# Side-chain swaps in a minibinder against a Nitrospirillum head-tail joining protein

Target, the head-tail joining protein from Nitrospirillum (possibly one domain of it): MPDVFDVALDALYADPNMACDGVYTPDGGAPVAVRVVWAQPDRDFSSSNGGGVTARATIARIRTSELPAAARGAALVVDGVPYQVDKPTQPGKRRREWHLELSPL

Starting minibinder: PAVIRRFKRYLEKLRRIMDEVGPRDPHLRRIFRVFEFVLPYVEQSGPDEEDEEDDLELFIELAELALRRFRRQFLRERAAAQ

A model of the two together, with the target as the first chain:
């Protein structure tokens, strides 16, 4: 039987309002098409351009089913905007998602 | 359990937005149905399972993101309609 949380997660990532298309490229490796959910909405960043909130890391969420491994130094391009992966983590015991801290390239 | 109550609270907030925007945005309805789909499994299991508590925390974060996205979309649509 499929896991309820995996089914729900896949449906959320399929939604164009929740997720967007991205391309993850490991350092020295082949690009991988992924769906990306931004963990911190743009509203906070855009409304305080130059404020304290802009100092926080940009975090992308990507399902482990699409990205079995992630490493510092990889590239992530979302909507044509390139980022570098600074810190990959997998929260939770089931490690369903990668949470990627990004910096702009 | 506090985490289940928090999840239910966010689900209620999403329902309010769905009622205000629902006929105009089938994606919002679909997203709400996804969270609604998870609820009985969470209530059945409760906080007895550590793995499910971790999963529920991640889904609460997704519900918060959904709430912010759909509330922004709703305000934009109201502004455009005026």
């Amino acid at each position: 039987m499929p896991d309820v949380f995996d089914v729900a997660l896949d449906a959320l990532y399929a939604d164009p309002n929740m997720a967007c298309d991205g391309v993850y490229t490991p350092d020295g490796g082949a690009p991988v098409a992924v769906r990306v959910v931004w963990a911190q909405p743009d509203r906070d960043f855009s409304s305080s351009n130059g404020g304290g909130v802009t100092a926080r890391a940009t975090i992308a969420r990507i399902r482990t089913s699409e990205l079995p491994a992630a490493a510092r130094g990889a590239a992530l391009v979302v909507d044509g905007v390139p980022y570098q992966v600074d810190k990959p983590t997998q929260p939770g015991k089931r490690r369903r998602e990668w949470h990627l801290e990004l910096s702009p390239l | 359990p506090a985490v289940i109550r928090r999840f239910k609270r966010y689900l209620e907030k999403l329902r309010r937005i769905m009622d205000e925007v629902g006929p105009r945005d089938p994606h919002l309805r679909r997203i709400f149905r996804v969270f609604e789909f998870v609820l009985p499994y969470v209530e059945q299991s409760g906080p007895d399972e550590e793995d499910e508590e971790d999963d529920l925390e991640l889904f609460i974060e997704l519900a918060e993101l959904a709430l912010r996205r759909f509330r922004r979309q709703f305000l934009r649509e109201r502004a455009a309609a005026q």

All structures were predicted, and binding effects were computed from them rather than measured.

## V34M and L58F

Binder V34, in helix 2, contacted target A8, A11 and L12, while L58, in helix 3, touched target P91 and made a backbone hydrogen bond to R61. The mutant showed diminished predicted binding. M34 lost target L12, and F58 traded its predecessor's contacts for target E97. The larger side chains may have shifted both helices, and the parent sequence was kept.

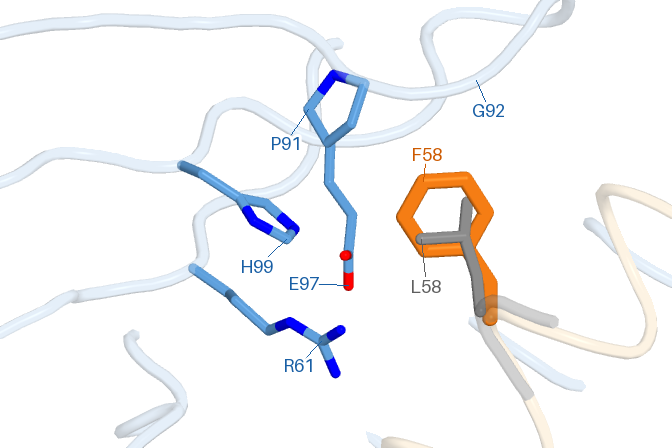
Binder swap L58F near target R61, P91 and E97, with the old side chain gray, the new one orange and target residues blue. Here and below, any dashes link polar atoms that lie close in one sampled model; the discussion ignores those that don't recur across predictions.

## H27Y, V34L and F35Y

In binder helix 2, H27 rested against target P16, V34 against A8, A11 and L12, and F35 against L12. The variant's modelled grip loosened, and it was dropped. Y27 moved to target D15 and N17, L34 lost A8, and Y35 only grazed L12. Binder I31 also lost its contacts, suggesting that the added bulk unseated this stretch.

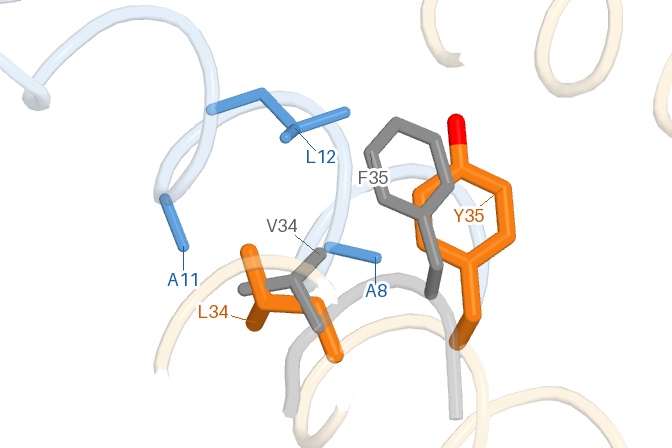
Binder swaps V34L and F35Y near target A8, A11 and L12.

## E52D and R68H

Binder loop residue E52 only brushed target F5, and R68 lay against target P41, close to the like-charged R43. Predicted binding went up, and this mutant became the parent sequence. D52 formed a salt bridge with target R94, while H68 kept a faint touch on P41. The new charge pair, relief of repulsion from R43, or both could have helped.

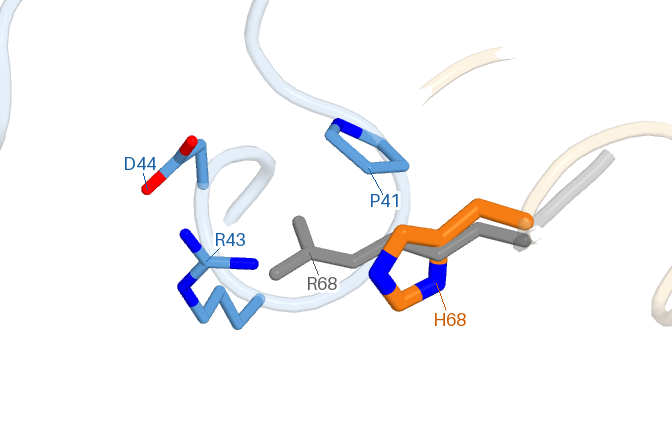
Binder swap R68H near target P41, R43 and D44.

## V34T, F37W and D51E

Binder V34 contacted target A8 and L12, F37 touched V4, and D51 formed a salt bridge with K93. The model suggested higher affinity than before, and all three swaps were carried forward. T34 retained target A8, and the broader ring of W37 covered V4 and V7. The longer E51 reached target F5 and paired with R94 and R96, despite approaching the acidic D3, while binder D52 gave up R94. Wider nonpolar coverage and better charge pairing were both plausible contributors.

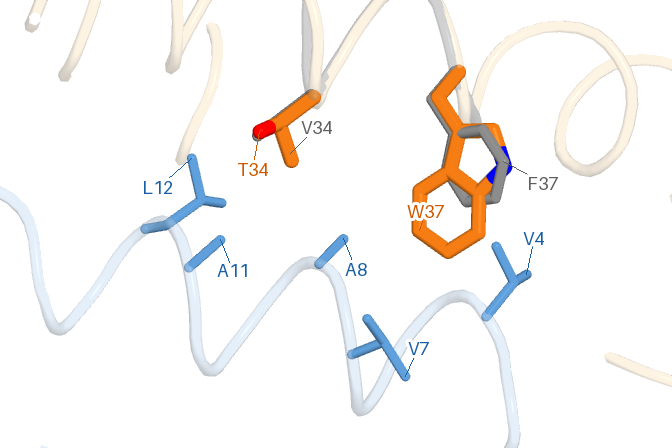
Binder swaps V34T and F37W near target V4, V7, A8 and L12.

## E51Q and L58F

Binder E51 paired with target R94 and R96, and L58 sat by target P91 and R61. Computed affinity was sharply down, so the parent sequence stood. Neutral Q51 touched target R94 but could form no salt bridge, a likely cost beside this basic loop. F58 moved to target L9, R96 and E97, and binder V38 and Y41 lost target F5.

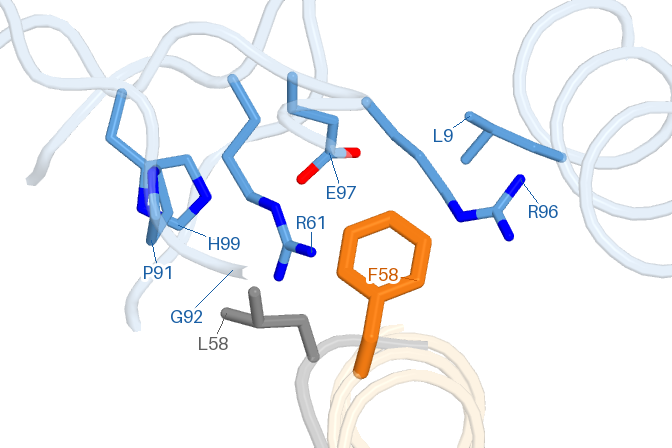
Binder swap L58F near target L9, R61, P91, R96 and E97.

## H27G and H68P

Binder H27 touched target P16, and H68 touched P41. Together the swaps made for a worse predicted binder and were discarded. G27 scarcely reached target D15 and N17, and P68 had no lasting contact. Glycine and proline both tend to destabilize helices, which may have compounded the loss of side-chain contact.

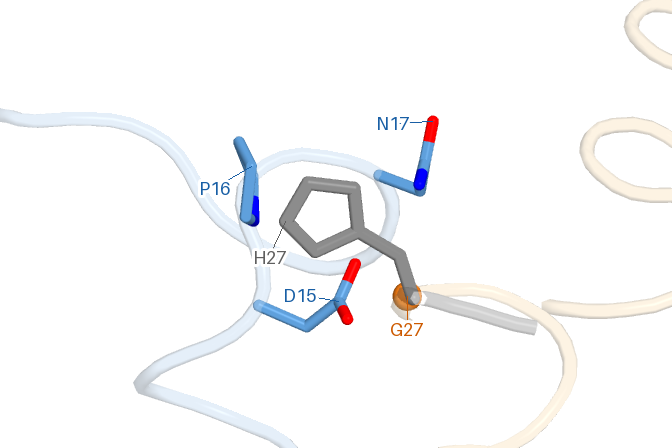
Binder swap H27G near target D15, P16 and N17.

## F35I, E51Q and D55E

Binder F35 contacted target L12, E51 paired with R94 and R96, and D55 hydrogen-bonded to the backbone of K93 and R94. This mutant's predicted binding was greatly diminished, and it was not retained. I35 fell out of contact, and Q51 only skimmed the target loop. E55 gained a salt bridge with target R96 and kept the R94 backbone bond but not the one to K93. The new charge pair apparently could not offset the combined losses.

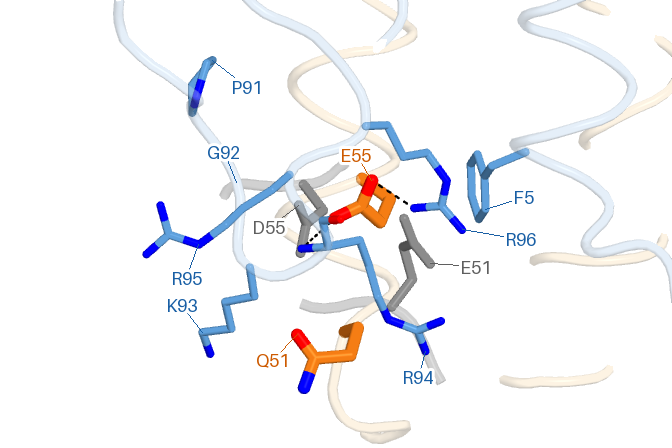
Binder swaps D55E and E51Q near target F5, K93, R94 and R96.

## V42P, E51W and L65F

Binder V42 touched target F5, E51 bridged R94 and R96, and L65 lay against A39 and P41. The variant's computed hold weakened, leaving the parent sequence in place. F65 spread across target M18, V37, W38 and A39, but neither P42 nor W51 stayed in contact, and binder Y41 lost target V4 and F5. Lost salt bridges and a proline in helix 2 probably outweighed the new aromatic contacts.

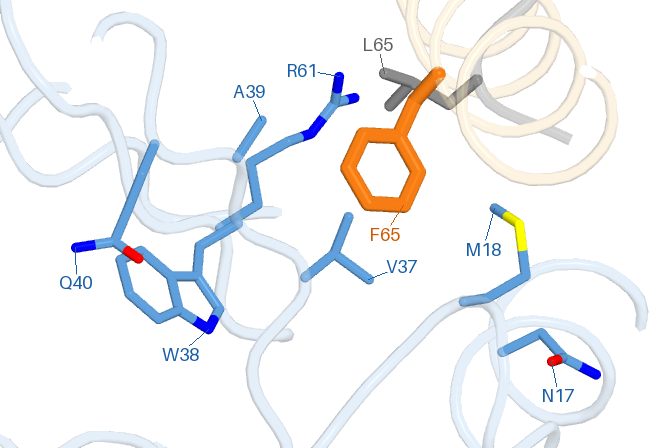
Binder swap L65F near target M18, V37, W38 and A39.

## D55W and H68I

Binder D55 nestled against target G92, K93 and R94, bonding to the loop's backbone, and H68 touched target P41. Modelled binding went down steeply, and both swaps were dropped. W55 turned toward target F5, D6, L9 and R96, while I68 made no stable contact. Tryptophan could not reproduce the aspartate's hydrogen bonds, and its new contacts seemingly failed to compensate.

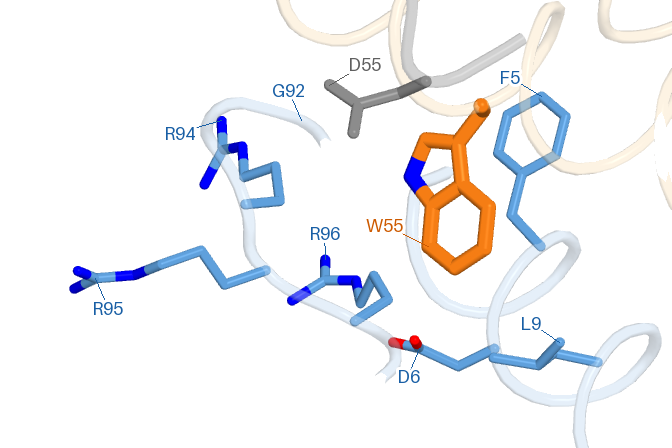
Binder swap D55W near target F5, D6, L9, R94 and R96.

## E50I and D55E

Binder E50 only grazed target R94, whereas D55 bonded to the backbone of K93 and R94. The model put affinity below that of the parent sequence, which was kept. I50 stayed off the target, and E55 exchanged the backbone bonds for a salt bridge with target R96. The extra methylene may have spoiled the fit, although removing an acid near the basic loop could also have mattered.

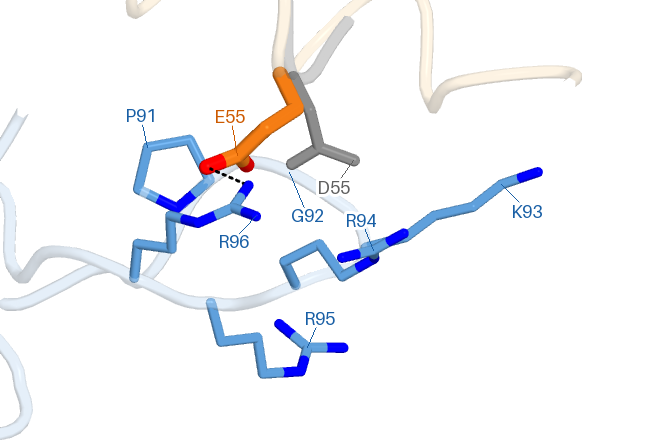
Binder swap D55E near target K93, R94 and R96.

## W37M, V38Y and R69M

Binder W37 covered target V4 and V7, V38 touched F5, and R69 hydrogen-bonded to the backbone of N17. Predicted affinity fell markedly, and the mutant was set aside. M37 contacted target A8 instead, Y38 touched V4 and F5, and M69 lay against N17 and M18 without a hydrogen bond. Losing the broad ring or the polar anchor could have been responsible, as could crowding by tyrosine.

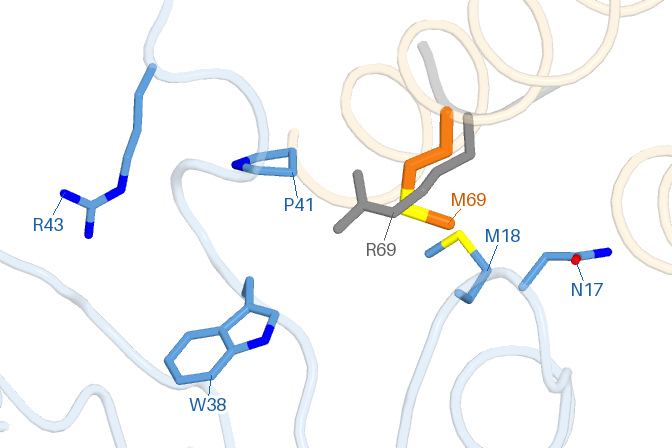
Binder swap R69M near target N17, M18 and W38.

## D55F and L58F

Binder D55 held the target's K93 and R94 backbone, and L58 sat by target P91 and R61. The pair left predicted binding essentially unchanged and was not adopted. F55 contacted target F5, L9 and R96, while F58 kept the leucine's contacts and added target H99. Nonpolar contact may have balanced the lost hydrogen bonds here, although the contacts did not clearly explain why this fared so much better than the W55 mutant.

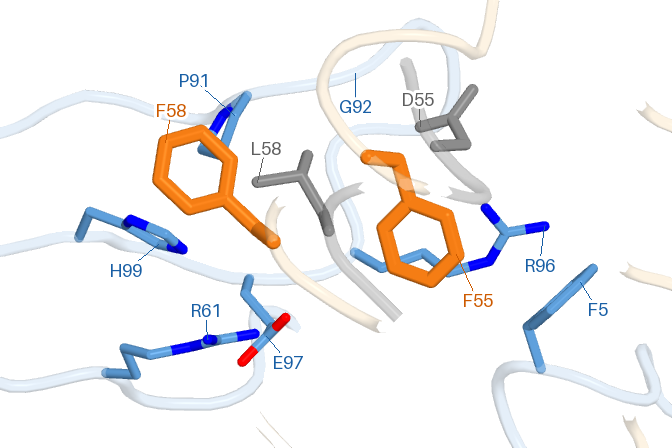
Binder swaps D55F and L58F near target F5, R61, P91, R96 and H99.

## V38I, Y41K and L62Y

Binder V38 touched target F5, Y41 covered V4 and F5, and L62 contacted L12, M18 and R61. The mutant's computed binding was much reduced, and the parent sequence stayed. I38 added target A8, but K41 lost F5. Y62 hydrogen-bonded to target Y13 and E97 while leaving M18 and R61, and binder D55 lost its backbone bonds. Tyrosine may have displaced helix 3, and lysine was probably a poor cover for a nonpolar patch.

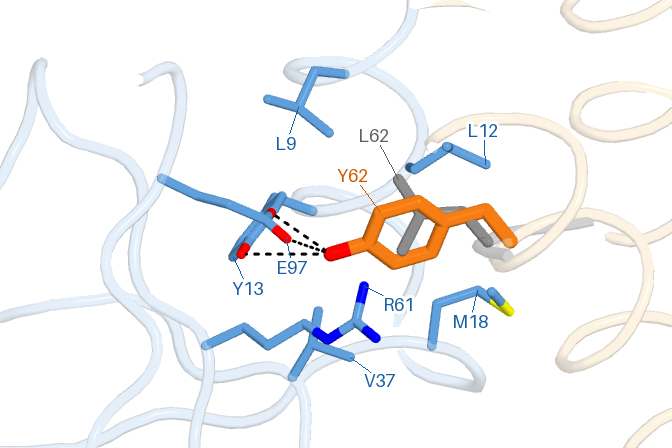
Binder swap L62Y near target L12, Y13, M18, R61 and E97.

## L58A and F59M

Binder L58 touched target P91 and bonded to R61, and F59 spanned target F5, A8 and L12. The variant's predicted grip slackened, so neither swap was kept. A58 retained only its backbone bond to target R61, and M59 reached only F5. The smaller side chains likely left the middle of the interface underfilled.

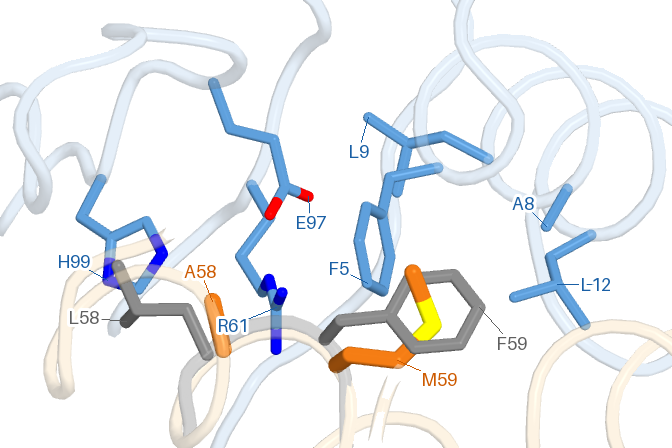
Binder swaps F59M and L58A near target F5, A8, L12 and R61.

## L58I and F70Y

Binder L58 lay by target P91 and R61, and F70 touched target N17. Predicted binding rose, and the mutant became the new parent sequence. I58 kept the backbone bond to target R61 and contacted E97. Y70 retained target N17 and added a hydrogen bond to D15, although binder L65 and H68 lost target P41. A hydroxyl plausibly suited this polar loop, but its effect was not separated from that of I58.

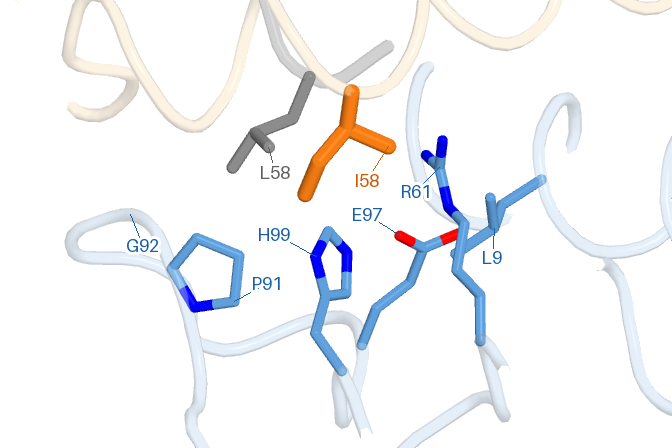
Binder swap L58I near target R61, P91 and E97.

## I31P and E50Y

Binder I31 contacted target L12 and D15, and E50 lightly brushed K93 and R94. The model placed affinity far lower than before, and the mutant was rejected. P31 touched target D15 and M18 but lost L12, Y50 remained out of contact, and binder H27 left target P16. Proline probably distorted helix 2, with the lost loop charge a possible further cost.

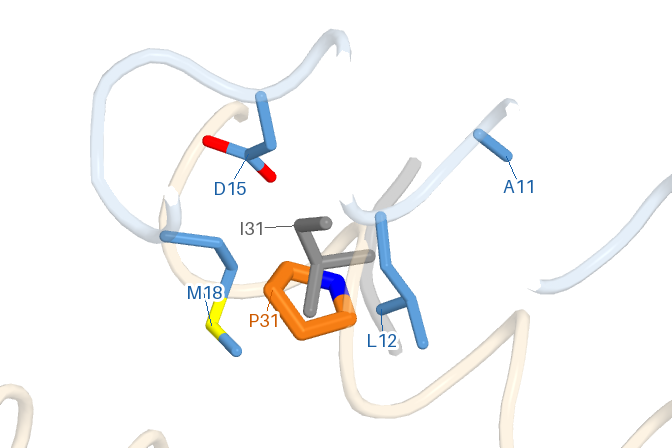
Binder swap I31P near target L12, D15 and M18.

## Final design and the target's preferences

The best design carried V34T, F37W, D51E, E52D, L58I, R68H and F70Y. It had a confidently modelled interface and was predicted to bind far better than the start.

Final sequence: PAVIRRFKRYLEKLRRIMDEVGPRDPHLRRIFRTFEWVLPYVEQSGPDEEEDEDDLEIFIELAELALHRYRRQFLRERAAAQ

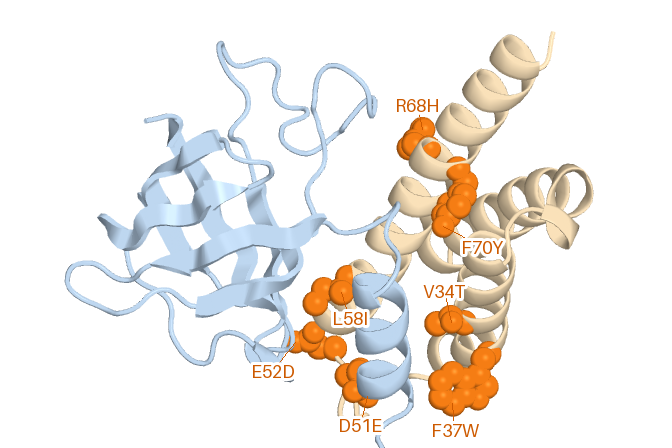
The final complex, with the target pale blue, the binder pale orange and side chains differing from the start as orange spheres.

Because swaps were always combined, single-position preferences remained inferences. The predictions favored nonpolar coverage of the target helix from V4 to L12, supplied by binder I31, F35, W37, V38, Y41, V42, F59 and L62, with a compact threonine at 34.

At the target's basic K93 to R96 loop, they favored acids: binder E51 for salt bridges, and the short D52 and D55 for backbone hydrogen bonds. Near target R61, they favored binder I58 alongside the salt bridge from E61, although phenylalanines at both 55 and 58 were tolerated in an earlier parent sequence. At target D15 and N17, they favored hydrogen-bond donors, namely binder R69 and Y70.

The predictions argued against proline or glycine in the binder helices, loss of the acids at 50 or 51, methionine or leucine at 34, smaller side chains at 37 or 59, and tyrosine at 62. Avoiding a positive charge beside target R43 also appeared preferable.